# Substitutions in a minibinder against an Spx/MgsR family regulator

The target is an Spx/MgsR family RNA polymerase-binding regulatory protein from a Tissierellia bacterium, possibly a single domain of it.

Target sequence: MTRLFCIDRCTTCQAAKKDLKERGVAYDSIDLKTDPPTKEELTRWIKQHPRGIAAFFNTSGILYRELDMKTKRKELSEEELVELLSSEGMLVKRPILEYQGEVIVGYKKEMYEDFFDAK

The site on the target comprises loop residues I7, D8, R9, C10, K33, T34, N58, S60, G61 and R94, and helical residues T11, I62, L63, R65, E66 and M90. The binder has 64 residues and three helices.

Starting binder sequence: GEEREEQYEFLDDKIEQLEELGFENWSKERKKRVARIIMRELMRRYPGAEYLEYTFYKYIFENQ

A model of the two together, with the target as the first chain:
């Protein structure tokens, strides 16, 4: 099953959707604000991603800065951080594509090219 | 959502666009001009959003 986690007004997310459409890849679009990833999903993705949990934070986001997450990431456990990400979709980096059990975070055309060419 | 979430969504989208354009390499003057344009549009859409000005300008002018 292919899922794309997005927010409605997100230019990067629209670029990812266009890329997937041009490739003919069908997916379910998931709204991060109402349906953030579960703790189980995040834990699984963090283990496979080369940058771990750091990849999943929207570090440039206004909520991230408002909550002083840079400090909190040094103080809180991974379990506590996963809880925050699963409860606050605006903290989650977008888009997130889950395809055939693998995850890719963010969008750049070259990233998607490399990912799908390896398939 | 709240109207505050819409304000965050607006600014986050602008930040993502600026980062894609490589704005960290722009002059201070260019950063200031574009930041002012973005904040003016935000406050036009959401008249009570001026409370975000400090956080947004702090982001724009910090090295990351």
């Amino acid at each position: 099953m292919t899922r794309l986690f997005c927010i409605d007004r997100c230019t990067t997310c629209q670029a990812a959707k266009k890329d997937l459409k041009e490739r003919g890849v069908a997916y379910d679009s998931i709204d991060l604000k109402t349906d953030p990833p579960t703790k189980e999903e995040l834990t699984r993705w963090i283990k496979q991603h080369p940058r771990g949990i750091a990849a999943f934070f929207n570090t440039s986001g206004i909520l991230y800065r408002e909550l002083d997450m840079k400090t909190k990431r040094k103080e809180l456990s991974e379990e506590e951080l996963v809880e925050l990400l699963s409860s606050e979709g605006m903290l989650v980096k977008r888009p997130i594509l889950e395809y055939q059990g693998e995850v890719i975070v963010g969008y750049k055309k070259e990233m998607y090219e490399d990912f799908f060419d390896a398939k | 959502g709240e109207e505050r979430e819409e304000q965050y969504e607006f600014l986050d989208d602008k930040i993502e666009q600026l980062e894609e354009l490589g704005f960290e390499n722009w002059s201070k003057e260019r950063k200031k001009r574009v930041a002012r344009i973005i904040m003016r549009e935000l406050m036009r859409r959401y008249p009570g959003a001026e409370y975000l000005e400090y956080t947004f300008y702090k982001y724009i002018f910090e090295n990351q």

All structures and binding changes here are computed, not measured in the lab. Substitutions are always in the binder. Each mutant is built on and compared with the best design so far, the current lead. At first this is the starting binder, which the model cannot place reliably on the target.

## Y8F + E9P

Binder residues Y8 and E9, in helix 1, have no established partners. With Y8F + E9P, the binder is expected to bind about as tightly as before. Its placement remains uncertain, so the result says little about losing the tyrosine hydroxyl or putting proline in a helix. The pair is not kept.

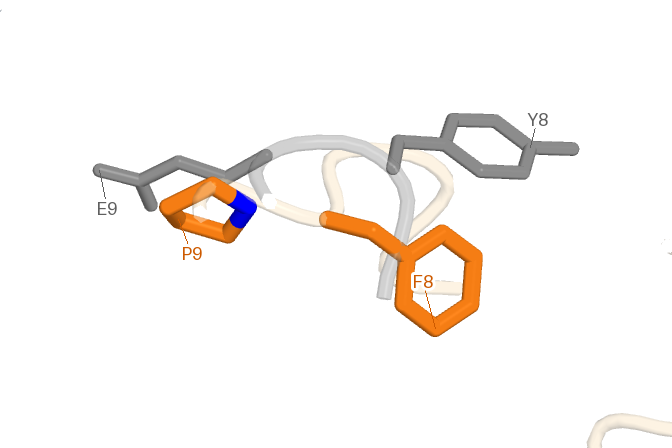
Y8F + E9P, with old side chains in gray and new ones in orange; target residues, blue in the close-ups, are too distant to appear here. The close-ups each come from a single predicted structure, whose polar contacts are dashed; only those that persist from model to model count as bonds in the text.

## D12W

The binder's D12 is another helix 1 residue without known contacts. Introduced into the current lead, D12W produces a predicted loss in binding. Tryptophan swaps a small charged group for a bulky ring, but with neither design docked reliably, contacts cannot explain the loss. D12 stays.

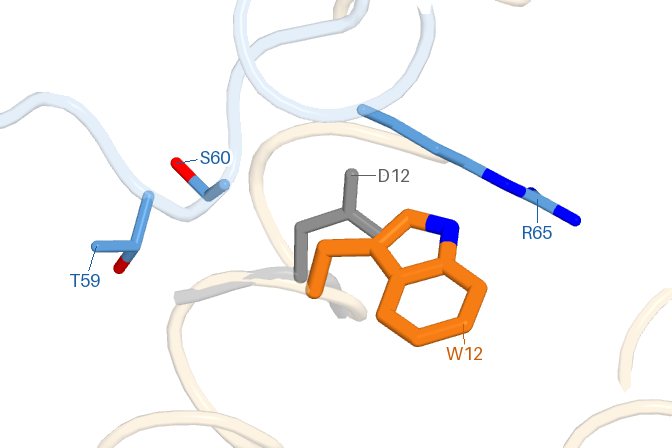
D12W, with the old binder overlaid on the new pose, beside target residues T59, S60 and R65.

## E19R + K28R

Binder residues E19, in helix 1, and K28, in helix 2, have no contacts that can be assigned. Relative to the current lead, predicted binding with E19R + K28R is essentially unchanged. Reversing one charge and preserving the other leaves the docking unresolved, and neither substitution is kept.

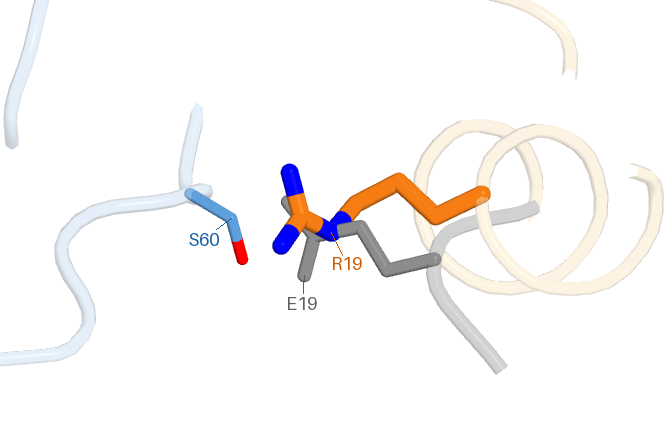
E19R beside target residue S60.

## E19R + I37A

This mutant pairs E19R with a smaller side chain at the binder's I37, in helix 2, whose partners are likewise unknown. The binder is expected to bind roughly as tightly as the current lead. It still has no dependable position on the target, and the pair is set aside.

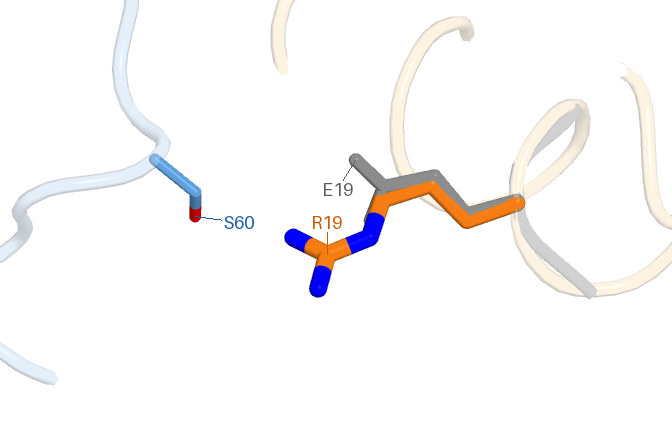
E19R, with the old binder overlaid on the new pose, beside target residue S60.

## E5A + E19K

The binder's E5 and E19 are helix 1 glutamates with no assigned contacts. Introduced into the current lead, E5A + E19K produces a large predicted gain in binding, and the mutant becomes the current lead.

The binder now has a credible pose, with A5 grazing the target's K33 and M90, and K19 grazing its S60. Such light contacts hardly explain the gain. Alanine favors helices and may let this end of helix 1 approach the target more closely, but neither substitution is tested alone.

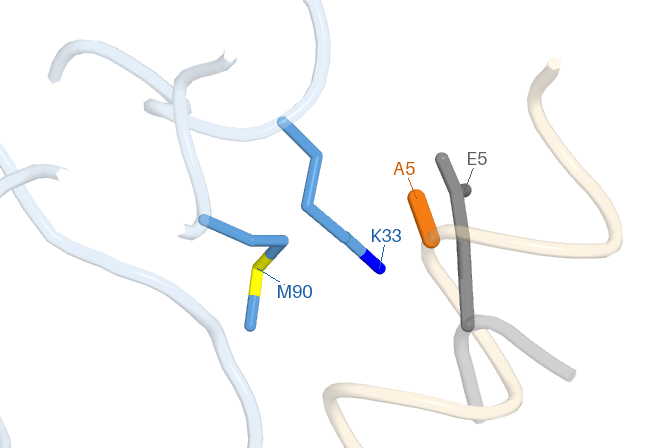
E5A beside target residues K33 and M90.

## E9L + K19R

In helix 1, the binder's E9 lies against the target's I7, R9 and K33, hydrogen-bonding to the R9 backbone and forming a salt bridge with K33. Binder K19 brushes target S60. With E9L + K19R, predicted binding deteriorates, and the pair is rejected.

L9 still rests on target I7 and R9 but cannot make the polar bonds, while R19 brushes S60 as lysine does. Binder E6 picks up a salt bridge to target K33, and binder I15 settles against target I62, without making up the difference. Losing the carboxylate at position 9 is the likelier cause.

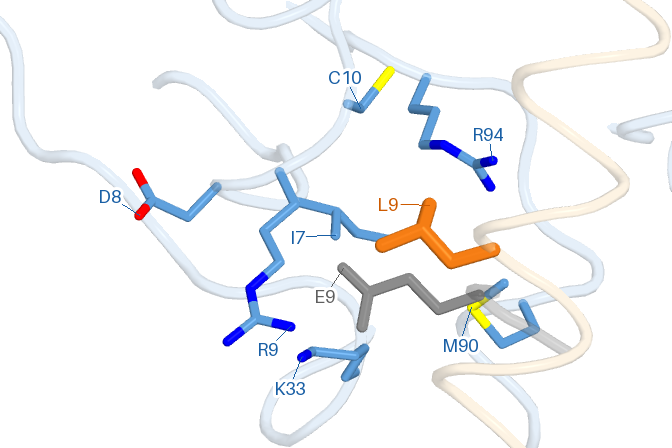
E9L among target residues including I7, R9 and K33.

## E2R + K32E

The binder's E2, at the start of helix 1, only skims the target's T34, and its K32, in helix 2, has no lasting target contact. With E2R + K32E, the binder is expected to bind more tightly, and both substitutions are carried forward.

R2 also skims target T34, and E32 stays off the interface. Elsewhere, binder R45 is no longer close to the target's like-charged R9. Reduced repulsion could contribute, but the substituted residues' own contacts offer no explanation.

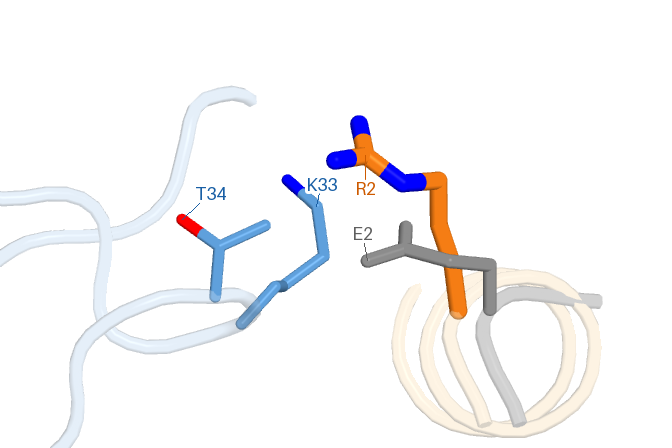
E2R beside target residues K33 and T34.

## R2K + F56V

Binder R2 makes glancing contact with target T34, while binder F56, in helix 3, rests on target I62. Introduced into the current lead, R2K + F56V produces a large predicted loss in binding and is discarded.

Neither new residue holds a target contact, and the binder docks differently. R2K is conservative and peripheral, so the more plausible cause is that valine is too short to replace the ring against target I62.

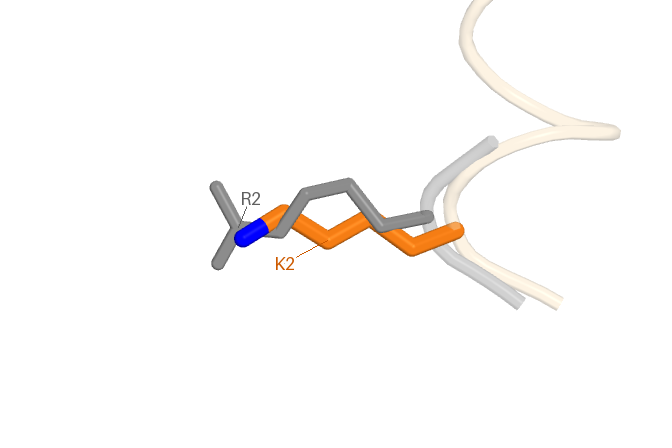
R2K, with the old binder overlaid on the new pose and no target residue near enough to show.

## Y8E

The binder's Y8, in helix 1, covers a hydrophobic patch formed by the target's I62, L63 and M90. With Y8E, predicted binding deteriorates sharply, so tyrosine stays.

E8 makes no steady contact, the pose shifts, and binder L52 comes away from target E66. This single substitution points to Y8 as an anchor: a carboxylate is costly to bury and probably cannot stand in for an aromatic ring on a nonpolar surface.

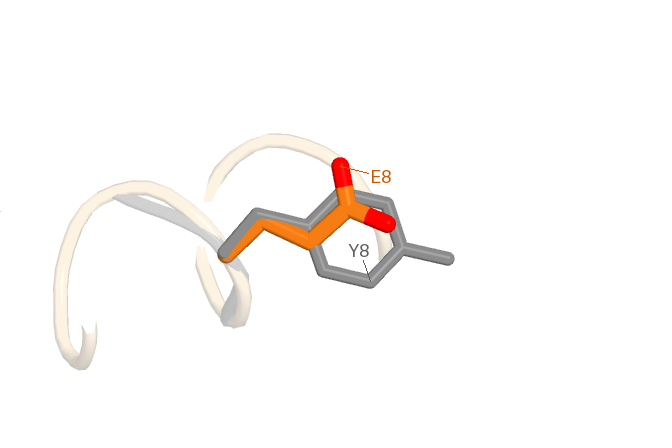
Y8E, with the old binder overlaid on the new pose and no target residue near enough to show.

## L11F + I15Y

In helix 1, binder L11 sits against target I62, and binder I15 touches it lightly. With L11F + I15Y, the binder is expected to bind much less tightly, and neither substitution is kept.

F11 still meets target I62, whereas Y15 grazes target S60 instead. Binder Y59 gains a hydrogen bond to the S60 backbone, and binder R45 again approaches target R9. The larger rings may crowd the space around I62, though the contacts do not show which is responsible.

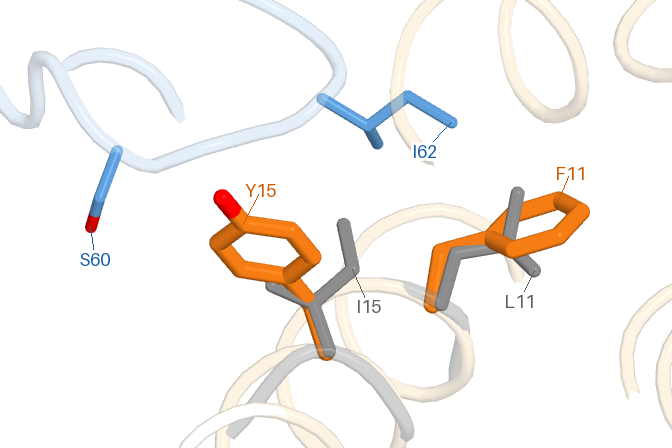
L11F + I15Y beside target residues S60 and I62.

## D13F

The binder's D13, in helix 1, lies against the target's R9 without forming a salt bridge. Introduced into the current lead, D13F produces a predicted gain in binding and is carried forward.

F13 lies against the same arginine, and its ring probably offers a broader surface for the long side chain and flat guanidinium group. The gain comes even though binder R45 returns to the vicinity of target R9, suggesting that this repulsion is not decisive.

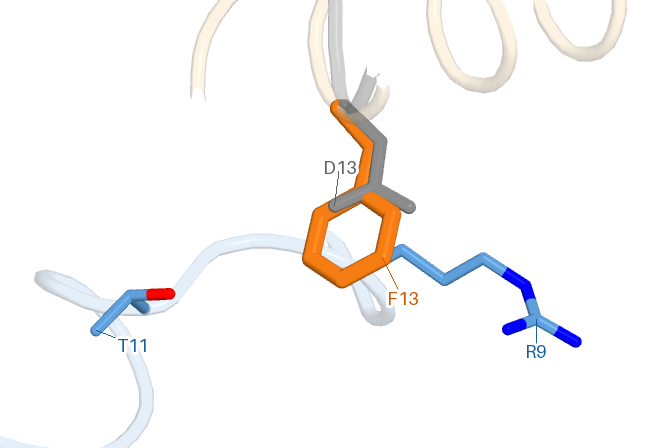
D13F beside target residues R9 and T11.

## F13L + E16Q

Binder F13 rests on target R9, and binder E16, a turn further along helix 1, both leans on and hydrogen-bonds to target T11. With F13L + E16Q, predicted binding deteriorates greatly, and the current lead stands.

L13 only just reaches the arginine. Q16 keeps a hydrogen bond to target T11 but loses the close fit. The result is consistent with a preference for a ring at position 13, although losing the charge at 16 may matter too.

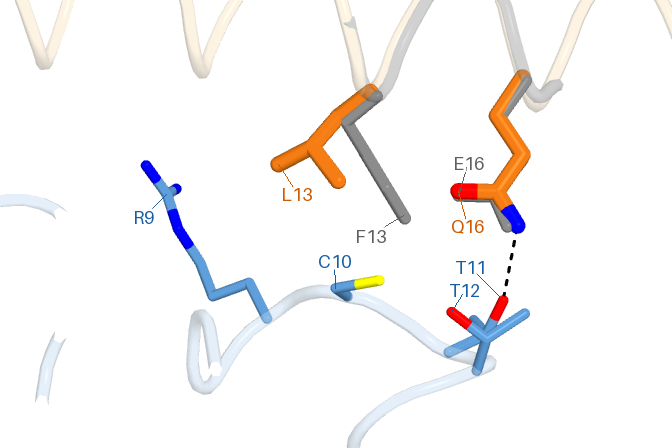
F13L + E16Q beside target residues R9, C10, T11 and T12.

## R45I + F61L

The binder's R45, in helix 2, puts a positive charge near the target's R9, while its F61, in helix 3, has no stable target contact. With R45I + F61L, the binder is expected to bind more tightly, and this mutant becomes the current lead.

Neither new residue engages the target, but the charge clash is gone. Binder Y59 now nestles against target S60 and I62 and hydrogen-bonds to the S60 backbone. Less repulsion and a better-seated helix 3 may both help, and the substitutions cannot be credited separately.

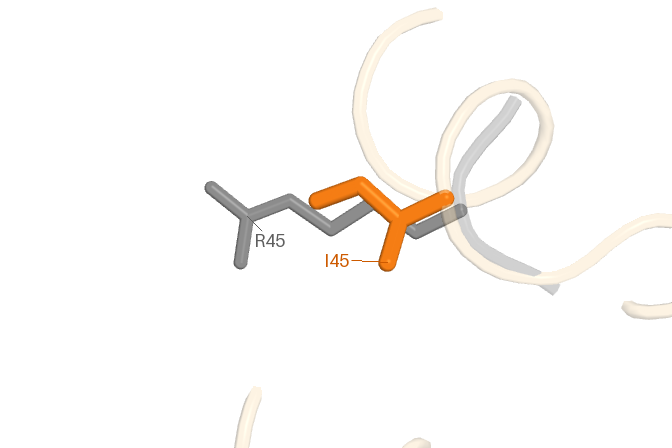
R45I, with no target residue near enough to show.

## E16I + K58R

Binder E16 fits against target T11, hydrogen-bonding to its side chain and backbone. Binder K58, in helix 3, brushes target R65. Introduced into the current lead, E16I + K58R produces a predicted loss in binding and is dropped.

I16 has no steady target contact, while R58 keeps the same marginal one as lysine. The loss probably comes from position 16, since an isoleucine side chain cannot accept hydrogen bonds.

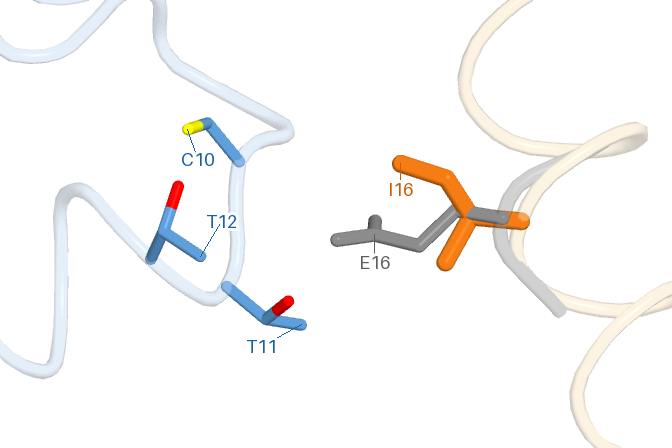
E16I beside target residues C10, T11 and T12.

## L21K

The binder's L21, late in helix 1, makes no sustained contact with the target. With L21K, predicted binding persists about unchanged. Lysine also stays off the interface, which likely explains why the added charge is tolerated. The current lead retains leucine.

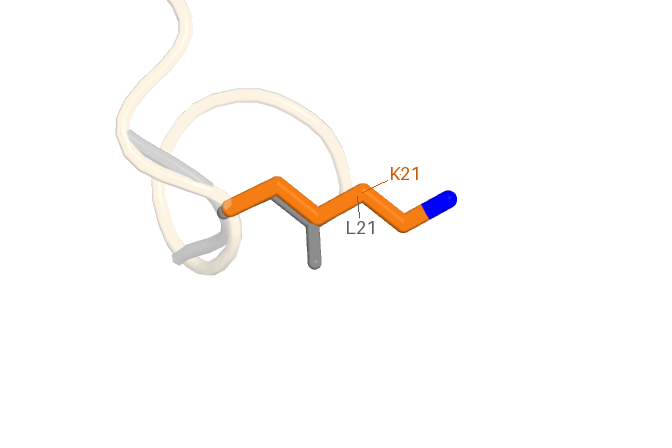
L21K, with no target residue near enough to show.

## F23Y + Y51R

Binder F23 lies in a loop clear of the interface, and binder Y51, in helix 3, only skims target E66. With F23Y + Y51R, the binder is expected to bind more tightly, and both are carried forward.

Y23 remains off the interface, but R51 forms a salt bridge with target E66. Binder Y8 now also lies against that glutamate and hydrogen-bonds to it, while binder T55 gives up its hydrogen bond there. The new charge pair is the likeliest source of the gain, though Y51R is not tested alone.

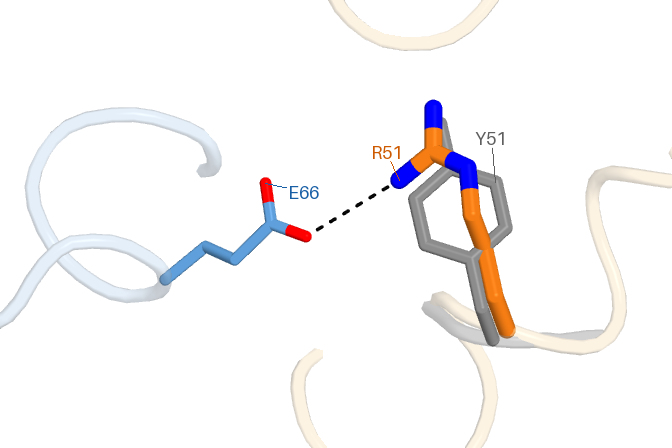
Y51R beside target residue E66.

## L52Y + Q64A

Binder L52, in helix 3, rests against target E66, and the binder's C-terminal Q64 lies along target R65. With L52Y + Q64A in the current lead, predicted binding deteriorates severely, and the pair is rejected.

The mutant can no longer be placed reliably, so its contacts are unknown. Tyrosine may be too bulky beside target E66, and alanine may be too short to cover R65; either could contribute.

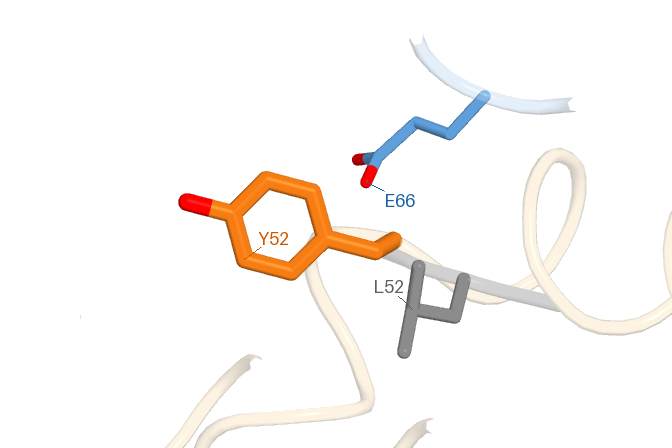
L52Y, with the mutant overlaid on the earlier design's pose, beside target residue E66.

## E20K

The binder's E20, in helix 1, makes slight contact with the target's T11. With E20K, predicted binding stays about level with the current lead. K20 touches the threonine just as lightly, suggesting that charge matters little at this edge. The substitution is not kept.

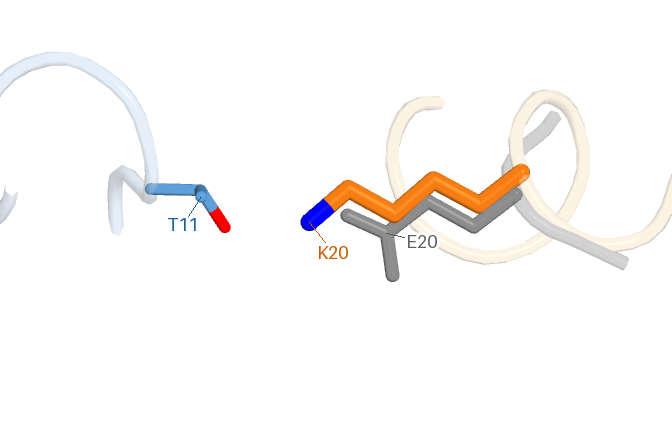
E20K beside target residue T11.

## The best design and what the target wants

The best design carries E2R + E5A + D13F + E19K + F23Y + K32E + R45I + Y51R + F61L. Its interface is modelled with confidence, and it is predicted to bind far more tightly than the starting binder.

Final binder sequence: GRERAEQYEFLDFKIEQLKELGYENWSKERKERVARIIMRELMRIYPGAERLEYTFYKYILENQ

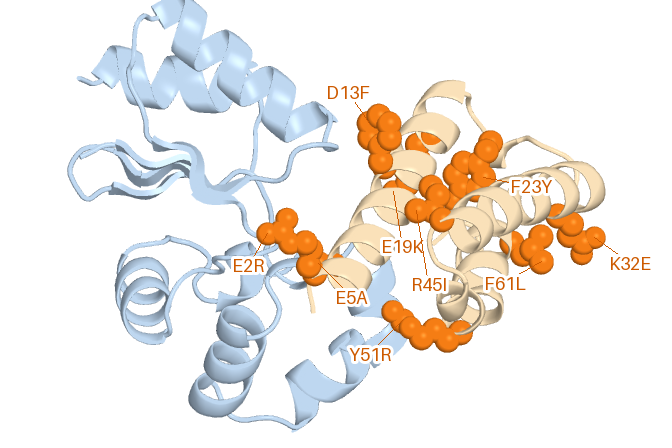
The whole final complex, with the target in pale blue, the binder in pale orange and side chains that differ from the start as orange spheres.

The predictions favor a hydrophobic center built from binder helices 1 and 3. An aromatic at binder position 8 covers the target's I62, L63 and M90, while binder L11, T55, F56 and Y59 gather around I62. A second aromatic, binder F13, suits the target's R9.

Around this center, they favor carboxylates along helix 1. Binder E9 pairs with target K33 and hydrogen-bonds to the backbone of target D8 and R9, and binder E16 hydrogen-bonds to target T11. Binder D12 bonds to the target's N58 and I62 backbone and forms a salt bridge with its R94. On helix 3, binder R51 complements target E66, and binder E62, which no mutant tests, complements target R65.

The clearest things to avoid are an acid at binder position 8 and tryptophan at 12. Paired substitutions also argue, less directly, against nonpolar residues at 9 or 16, smaller ones at 13 or 56, added bulk at 11, 15 or 52, and a positive charge at 45. Binder positions 20 and 21 accept lysine with little predicted effect.